A nanobody against a Rhizobacter polyketide cyclase

The surface this nanobody covers is a stretch of beta strands and adjoining loops on a polyketide cyclase from an unclassified Rhizobacter. It mixes acidic side chains, exposed backbone and a few hydrophobic residues. Every structure and outcome described here is computed rather than measured.

The target sequence: MLQDVRIVTTSIAVPWQVVYEFARQPSLLPQWASGLAAGIVEEDGRWFGDSPMGRVQIEMAPDNPYGVLDHDVTLPDGTVFSNPMRAVANGDGCELSFTVFRADGVDSAQFEKDCAHVAGDLQALKRLMESRAHR

The starting nanobody: QVQLQESGGGLVQAGGSLRLSCAASGRTFGIYTMAWFRQTPGKEREFVAAIILRSGNTLYADSVKGRLTISRGNAKNTVSLQMNVLKPDDTAVYYCAANGANSYKGYAYWGQGTQVTVSS

In silico complex, binder last:
């Protein structure tokens, strides 16, 4: 059975490799991912953050040459939320995409809020990257 | 459409070891997490351990850290629970559970359970 889905995108006027290298680092997530603003810690090669859903484990896709920024967020009970995210070339810059699934148990109003939160986070990453590049 | 089959339960003396196994069959391609829970009579089902099948990453309840180890088994969609330094308090029915990603409805698939009894 298919879940409802939305692909949220933003264009960033910075080479995609630069955006990829920044966004793949779990330690930098608090700078743009609002759900992790309280911080993230490393324990034995695994990354953890405190969130409204409890202490979560965050796992990034392995380093790769394709701009794959997929990451899993695992709740304390082992429930996983999969977040496909990609950085690709857009001219001399970057096109980011983030696939938001409407999770089972999420109504339409909450799904719209989830998409808005992702859009806000991608805009934060865009502003961060572009401000650094203007120097 | 997913069936889970546990095996490996039994009677063991305190301090001993036991290895549980769980195999998933049916429409398994959407399974993301496999987990072990346990339940003693009169208590609610307790989370024990989980493994993310794609990555091998694991999670443990604090009460079992260091003694119980979840791992992927040799066969596809199989997980094991290695149980070491067993205590009488570990006596329970152990259930295998499985879930896909992106759900707040808890674990969707459950095995029938296997009894583990730890004698003093």

Numbering runs sequentially along each chain, and residues belong to the binder unless marked as the target's. At the start, Y32 in CDR1 hydrogen bonds to target D72. In CDR2, S55 and N57 hydrogen bond to target E59, while I52 and L59 rest against target V80 and T74. In CDR3, N102 bonds to target Q3 and to target backbone, and residues 103 to 105 lie along the loop around target D104. Each round alters the baseline, meaning the best design so far, and is compared with it.

Round 1 makes the changes S55->R, T58->H and L59->I. Carrying them, the binder is predicted to attach with about equal firmness. R55 gives up the serine's hydrogen bond to target E59 and only brushes that area. H58 keeps the bond to target R46, which uses the binder's backbone, and I59 sits on target T74 as leucine does. New packing by I52 and Y107 may offset the lost bond. The starting design remains the baseline.

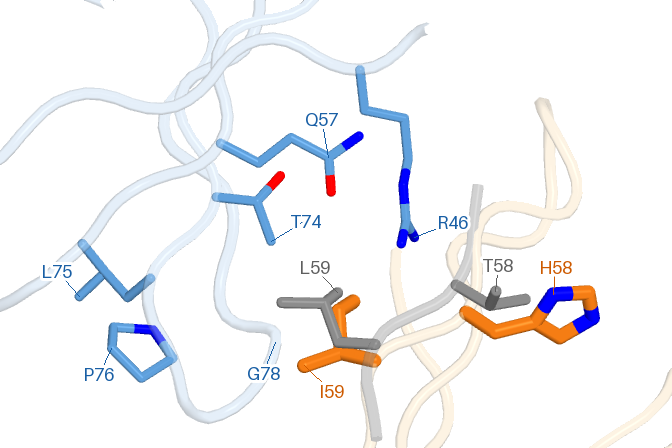
L59->I and T58->H near target R46 and T74, with old side chains gray, new ones orange and target residues blue. These views use one predicted model apiece and draw its polar contacts as dashes; the text follows the consensus of the predictions, so the two can differ.

In round 2, I52->T, S55->K and S103->L together seem to diminish predicted affinity greatly. The original residues touch target V80, E59 and D104, respectively, but the variant cannot be placed reliably on the target. Threonine may cover a hydrophobic spot less well than isoleucine, though no single change can be blamed. None is kept.

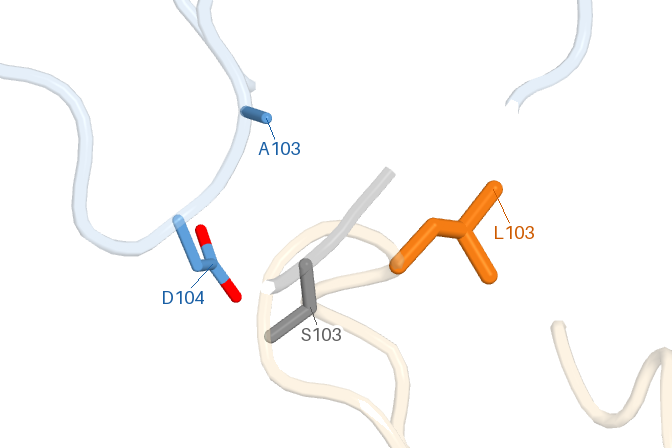
S103->L beside target A103 and D104, with the variant laid onto the baseline's pose.

Round 3 tries N57->S. With it, the modelled binder holds the target more firmly. Asparagine hydrogen bonds to target E59, and serine keeps that partner while also bonding to target Q57. The short hydroxyl side chain probably fits better between these neighbours on the strand. S57 joins the baseline.

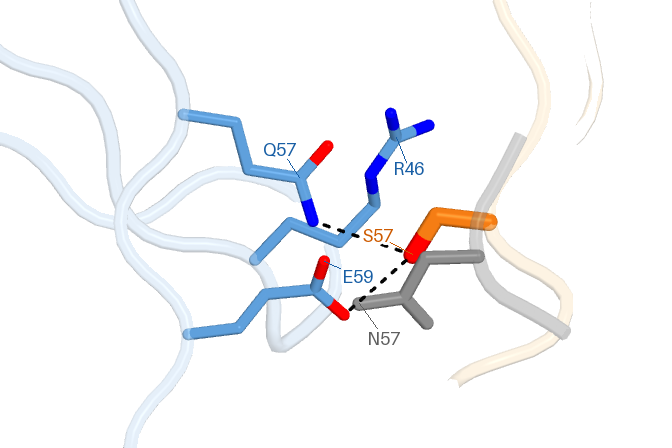
N57->S with target R46, Q57 and E59.

Following S103->R in round 4, the complex shows severely impaired predicted binding. Serine lies against target D104, and a positive arginine looks like a natural partner for that acid. Yet no dependable bound arrangement emerges in this background, and the contacts do not explain why. The baseline stays as it is.

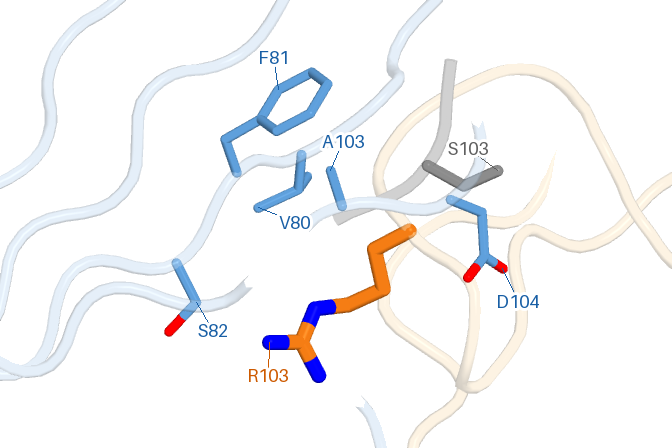
S103->R overlaid on the baseline's pose, near target F81, A103 and D104.

Carrying S55->D, the binder of round 5 is expected to attach far less firmly. Serine hydrogen bonds to target E59, whereas the aspartate variant has no trustworthy placement. The likely reason is charge: aspartate cannot normally donate a hydrogen bond, and it would bring one carboxylate up to another. The change is dropped.

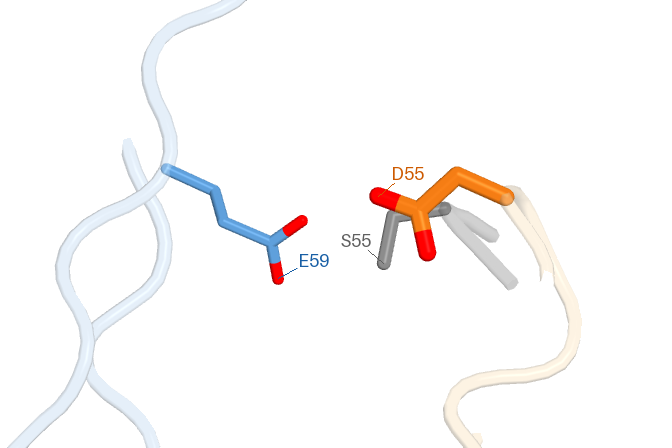
S55->D overlaid on the baseline's pose beside target E59.

In round 6, N102->L seems to cut predicted affinity sharply. The asparagine's backbone bonds to target Q3, V80 and D104, while its side chain bonds to the backbone of target S82. Leucine is similar in size but has no amide, and the variant's position becomes uncertain. The side-chain bond may be what steadies this part of CDR3. N102 stays.

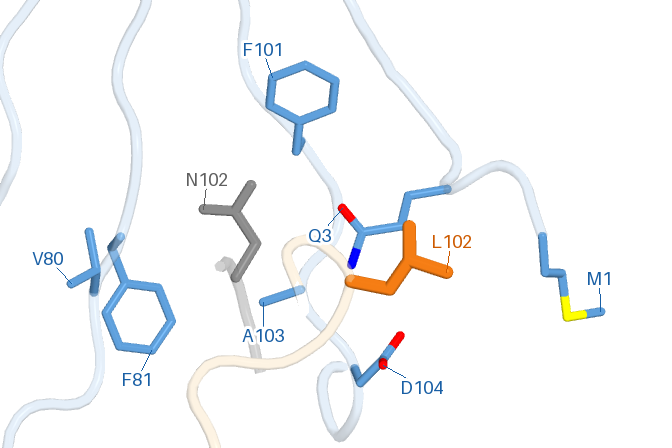
N102->L on the baseline's pose, among target Q3, V80, F81 and F101.

Round 7 combines S57->T, N99->Q and N102->G. With these, the binder holds the target much less firmly in the prediction. S57 bonds to target Q57 and E59, N99 only grazes target T79, and N102 bonds to the backbone of target S82. The variant yields no reliable contacts to compare. Glycine removes the amide at 102 and adds flexibility, but the other changes may contribute too. All are discarded.

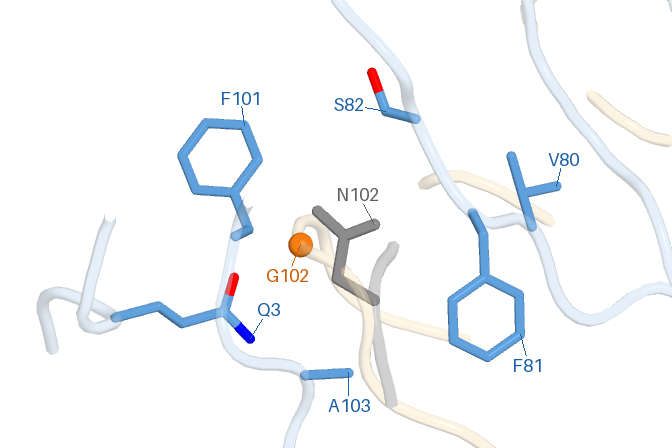
N102->G on the baseline's pose, with target Q3, F81, S82 and F101.

Following A50->V, S55->R and S103->R in round 8, the complex shows improved predicted binding. V50, like the alanine, makes only light contact near target G78. Where S55 bonds to target E59, R55 lies along that residue, hydrogen bonds to the backbone of target E59 and M60, and forms a salt bridge with target D72. R103 turns simple packing against target D104 into a salt bridge and a backbone hydrogen bond. Elsewhere, T33 shifts from target G78 to V80, and S57 lets go of target Q57.

All three changes enter the baseline. Notice that R55 brings no gain in the combination of round 1, and R103 alone is very damaging in round 4. The effect of a side chain evidently depends on its neighbours, so the credit belongs to the set.

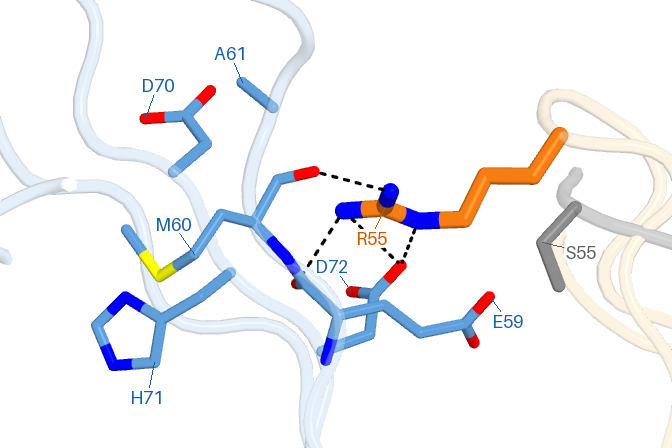
S55->R with target E59, M60, A61 and D72.

In round 9, I52->M, Y104->W and G106->K seem to diminish computed affinity greatly. In the baseline, I52 rests on target D72 and V80, Y104 now just skims target D104, and the backbone of G106 bonds to target T79. The variant finds no convincing pose. Each replacement is longer or bulkier, so crowding is plausible, but the effects cannot be separated. The baseline is unchanged.

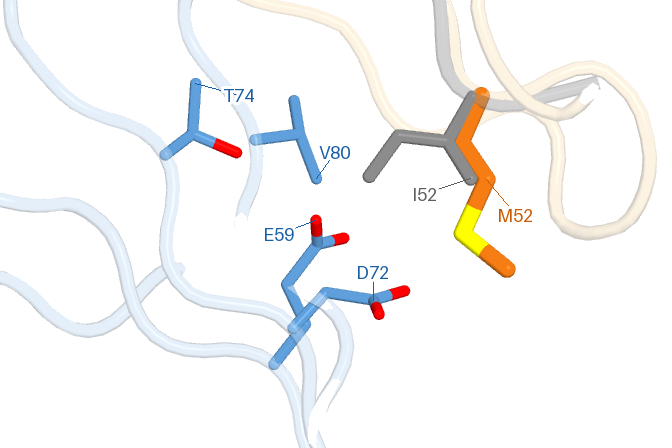
I52->M on the baseline's pose, near target D72, T74 and V80.

With S57->G in round 10, the modelled binder holds the target far less firmly. Removing the hydroxyl reduces a hydrogen bond with target E59 to a faint touch. R55 also loses its bond to the backbone of target E59, and R103 its backbone bond to target D104, although N102 gains some contact. Serine thus appears to help seat more than its own position, and it is retained.

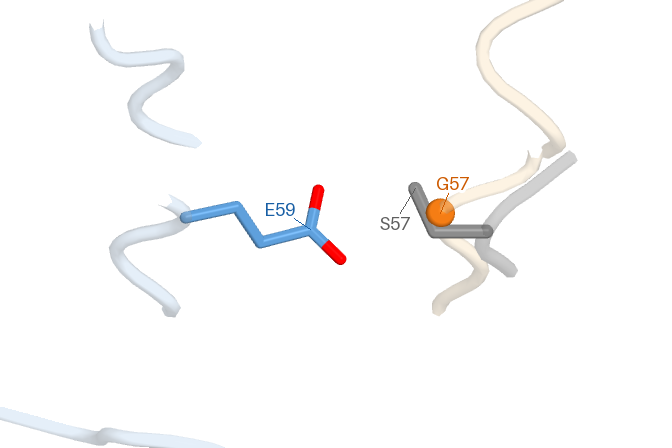
S57->G beside target E59.

Round 11 tests N102->M. Carrying it, the binder is predicted to attach less firmly. Methionine loses the hydrogen bonds to target Q3 and S82 and the packing on target F101, leaving only a glancing contact with target Q3. R103 picks up contacts with target Q3, F81 and N83, apparently without making up the difference. As with leucine, a hydrophobic side chain seems a poor substitute for the amide, and N102 remains.

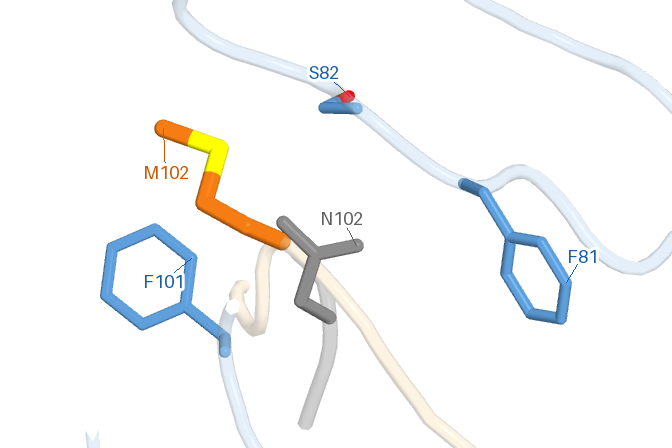
N102->M with target F81, S82 and F101.

Following K105->R in round 12, the complex shows essentially unchanged predicted binding. Lysine hardly reaches target T79, while arginine lies against target F81 and V106 and forms a salt bridge with target D114. Added contacts need not mean tighter binding, perhaps because ordering and desolvating a long charged side chain costs about what it earns. The baseline keeps K105.

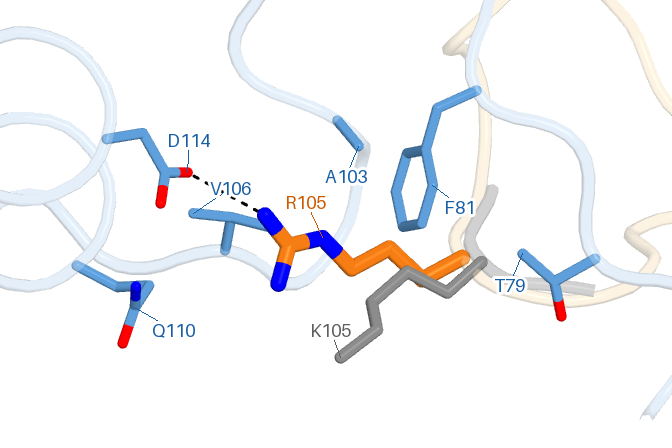
K105->R among target T79, F81, V106 and D114.

In round 13, S57->T seems to lower predicted affinity steeply. Serine bonds to target E59, and threonine has a hydroxyl that could do the same, yet the variant cannot be positioned with confidence. Its extra methyl group may crowd the site or turn the hydroxyl away. Together with the asparagine and glycine results, this suggests a need for a small, unbranched hydrogen bond donor. S57 stays.

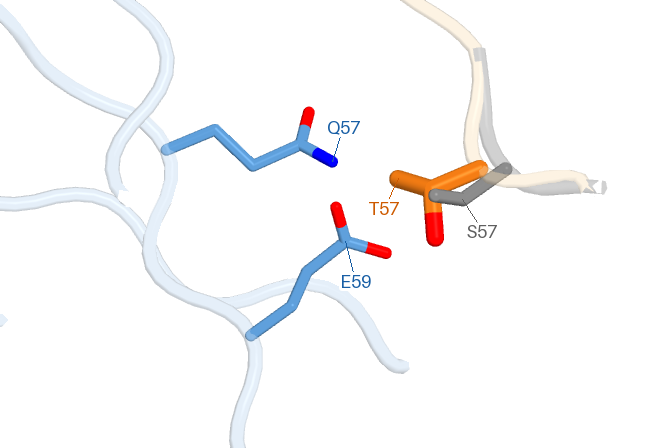
S57->T on the baseline's pose, next to target Q57 and E59.

With V50->I in round 14, the binder is expected to hold the target much less firmly. Valine lightly touches target T74, G78 and V80, so a slightly larger side chain might seem able to fill the gap. Instead, no reliable pose results. Space may be tight here, but such light contacts do not explain so large a loss. V50 is kept.

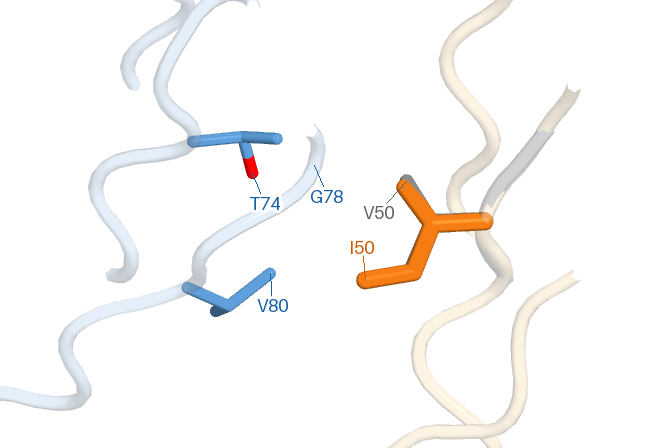
V50->I on the baseline's pose, facing target T74, G78 and V80.

Carrying Y32->T, Y104->I and G106->T, the binder of round 15 is predicted to attach far less firmly. Y32 both packs against and hydrogen bonds to target D72 and S82, whereas the much shorter threonine keeps no stable contact. T106 loses the glycine's backbone bond to target T79. I104 gains packing on target F81. The losses at 32 and 106 are the natural suspects, though neither is isolated, and the set is rejected.

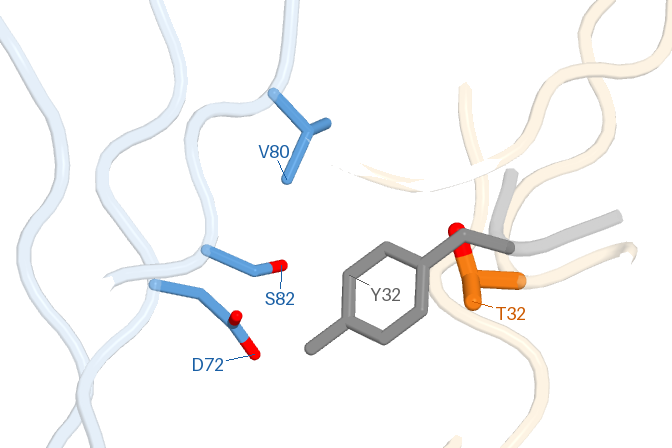
Y32->T with target D72, V80 and S82.

Following Y104->S in round 16, the complex shows improved computed binding. Neither residue does much directly: tyrosine grazes target D104, and serine grazes target A103 and D104. The gain appears next door, where K105 forms a backbone-to-backbone hydrogen bond with target D104. Removing a large, little-used ring probably lets CDR3 settle against the target loop. S104 is carried forward.

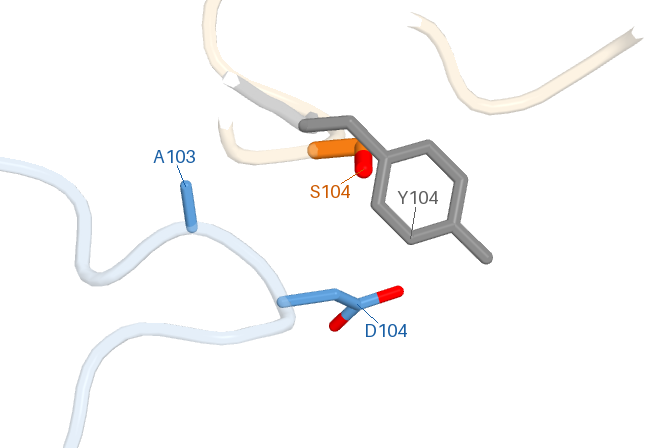
Y104->S beside target A103 and D104.

In round 17, S104->K seems to diminish predicted affinity. Lysine reaches farther than serine and packs against target F81 and V106, and other binder residues gain packing too, but the backbone bond between K105 and target D104 disappears. This supports the inference that a small residue at 104 helps by allowing the backbones to pair. The baseline retains serine.

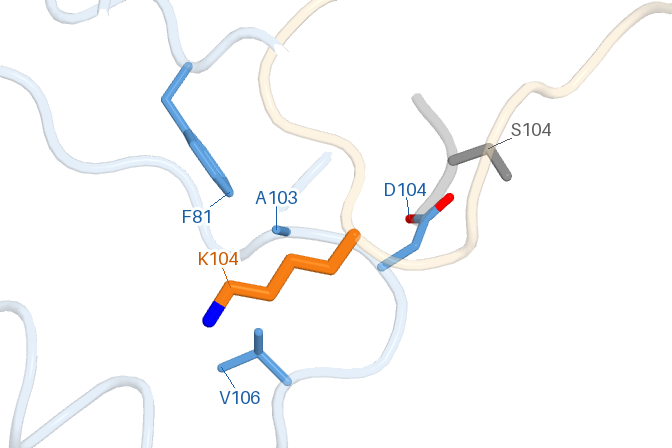
S104->K near target F81, D104 and V106, with the old binder laid onto the new pose.

Round 18 brings R55->K, L59->M and K105->E. With them, the modelled binder holds the target far less firmly. K55 keeps the salt bridge to target D72 but lacks the arginine's bonds to the backbone of target E59 and M60. M59 still covers target T74 and adds target Q57. E105 bonds to target Q3 but puts a negative charge near target D104, and both 103 and 105 lose their backbone bonds to that residue. Lost bonds and repulsion may each contribute, and none of the changes is kept.

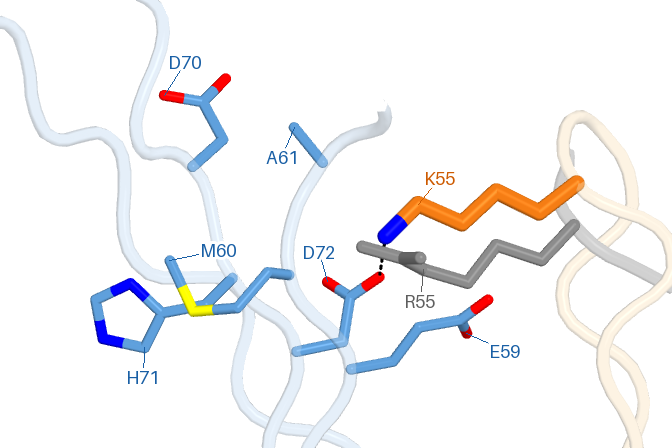
R55->K with target E59, M60 and D72.

The best design overall is the baseline from round 16. It carries A50->V, S55->R, N57->S, S103->R and Y104->S, and is predicted to bind far better than the start, with a confidently modelled interface.

Its sequence: QVQLQESGGGLVQAGGSLRLSCAASGRTFGIYTMAWFRQTPGKEREFVAVIILRRGSTLYADSVKGRLTISRGNAKNTVSLQMNVLKPDDTAVYYCAANGANRSKGYAYWGQGTQVTVSS

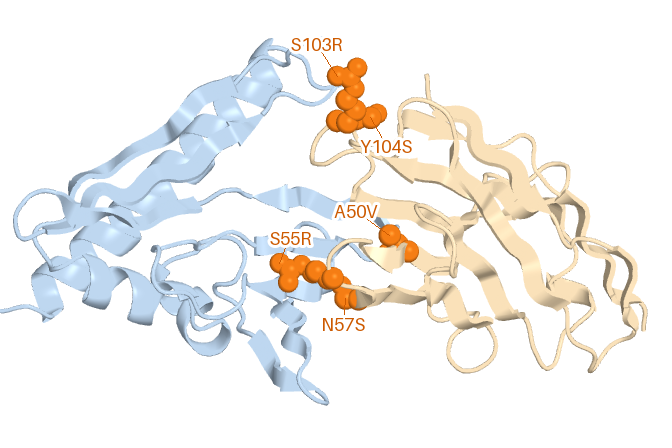
The whole final complex, with the target pale blue, the binder pale orange and the side chains that differ from the start as orange spheres.

The predictions favor a binder that meets this target's acids and exposed backbone with well-placed hydrogen bond donors. The clearest preferences are serine at 57, facing target E59, asparagine at 102, bonding to the backbone of target S82, and a small residue such as serine at 104, which seems to let R103 and K105 pair with the backbone of target D104. Arginine at 55, spanning target E59, M60 and D72, is favored in company with V50 and R103. Y32 on target D72 and the hydrophobic I52 and L59 on target V80 and T74 also carry the interface, though none is tested alone. Position 105 accepts lysine or arginine.

The predictions disfavor an acid at 55, and possibly at 105, where it would face the target's own acids. They also argue against glycine or threonine at 57, hydrophobic replacements at 102, isoleucine at 50, arginine at 103 introduced by itself, and extra packing at 104 that comes at the cost of a backbone hydrogen bond.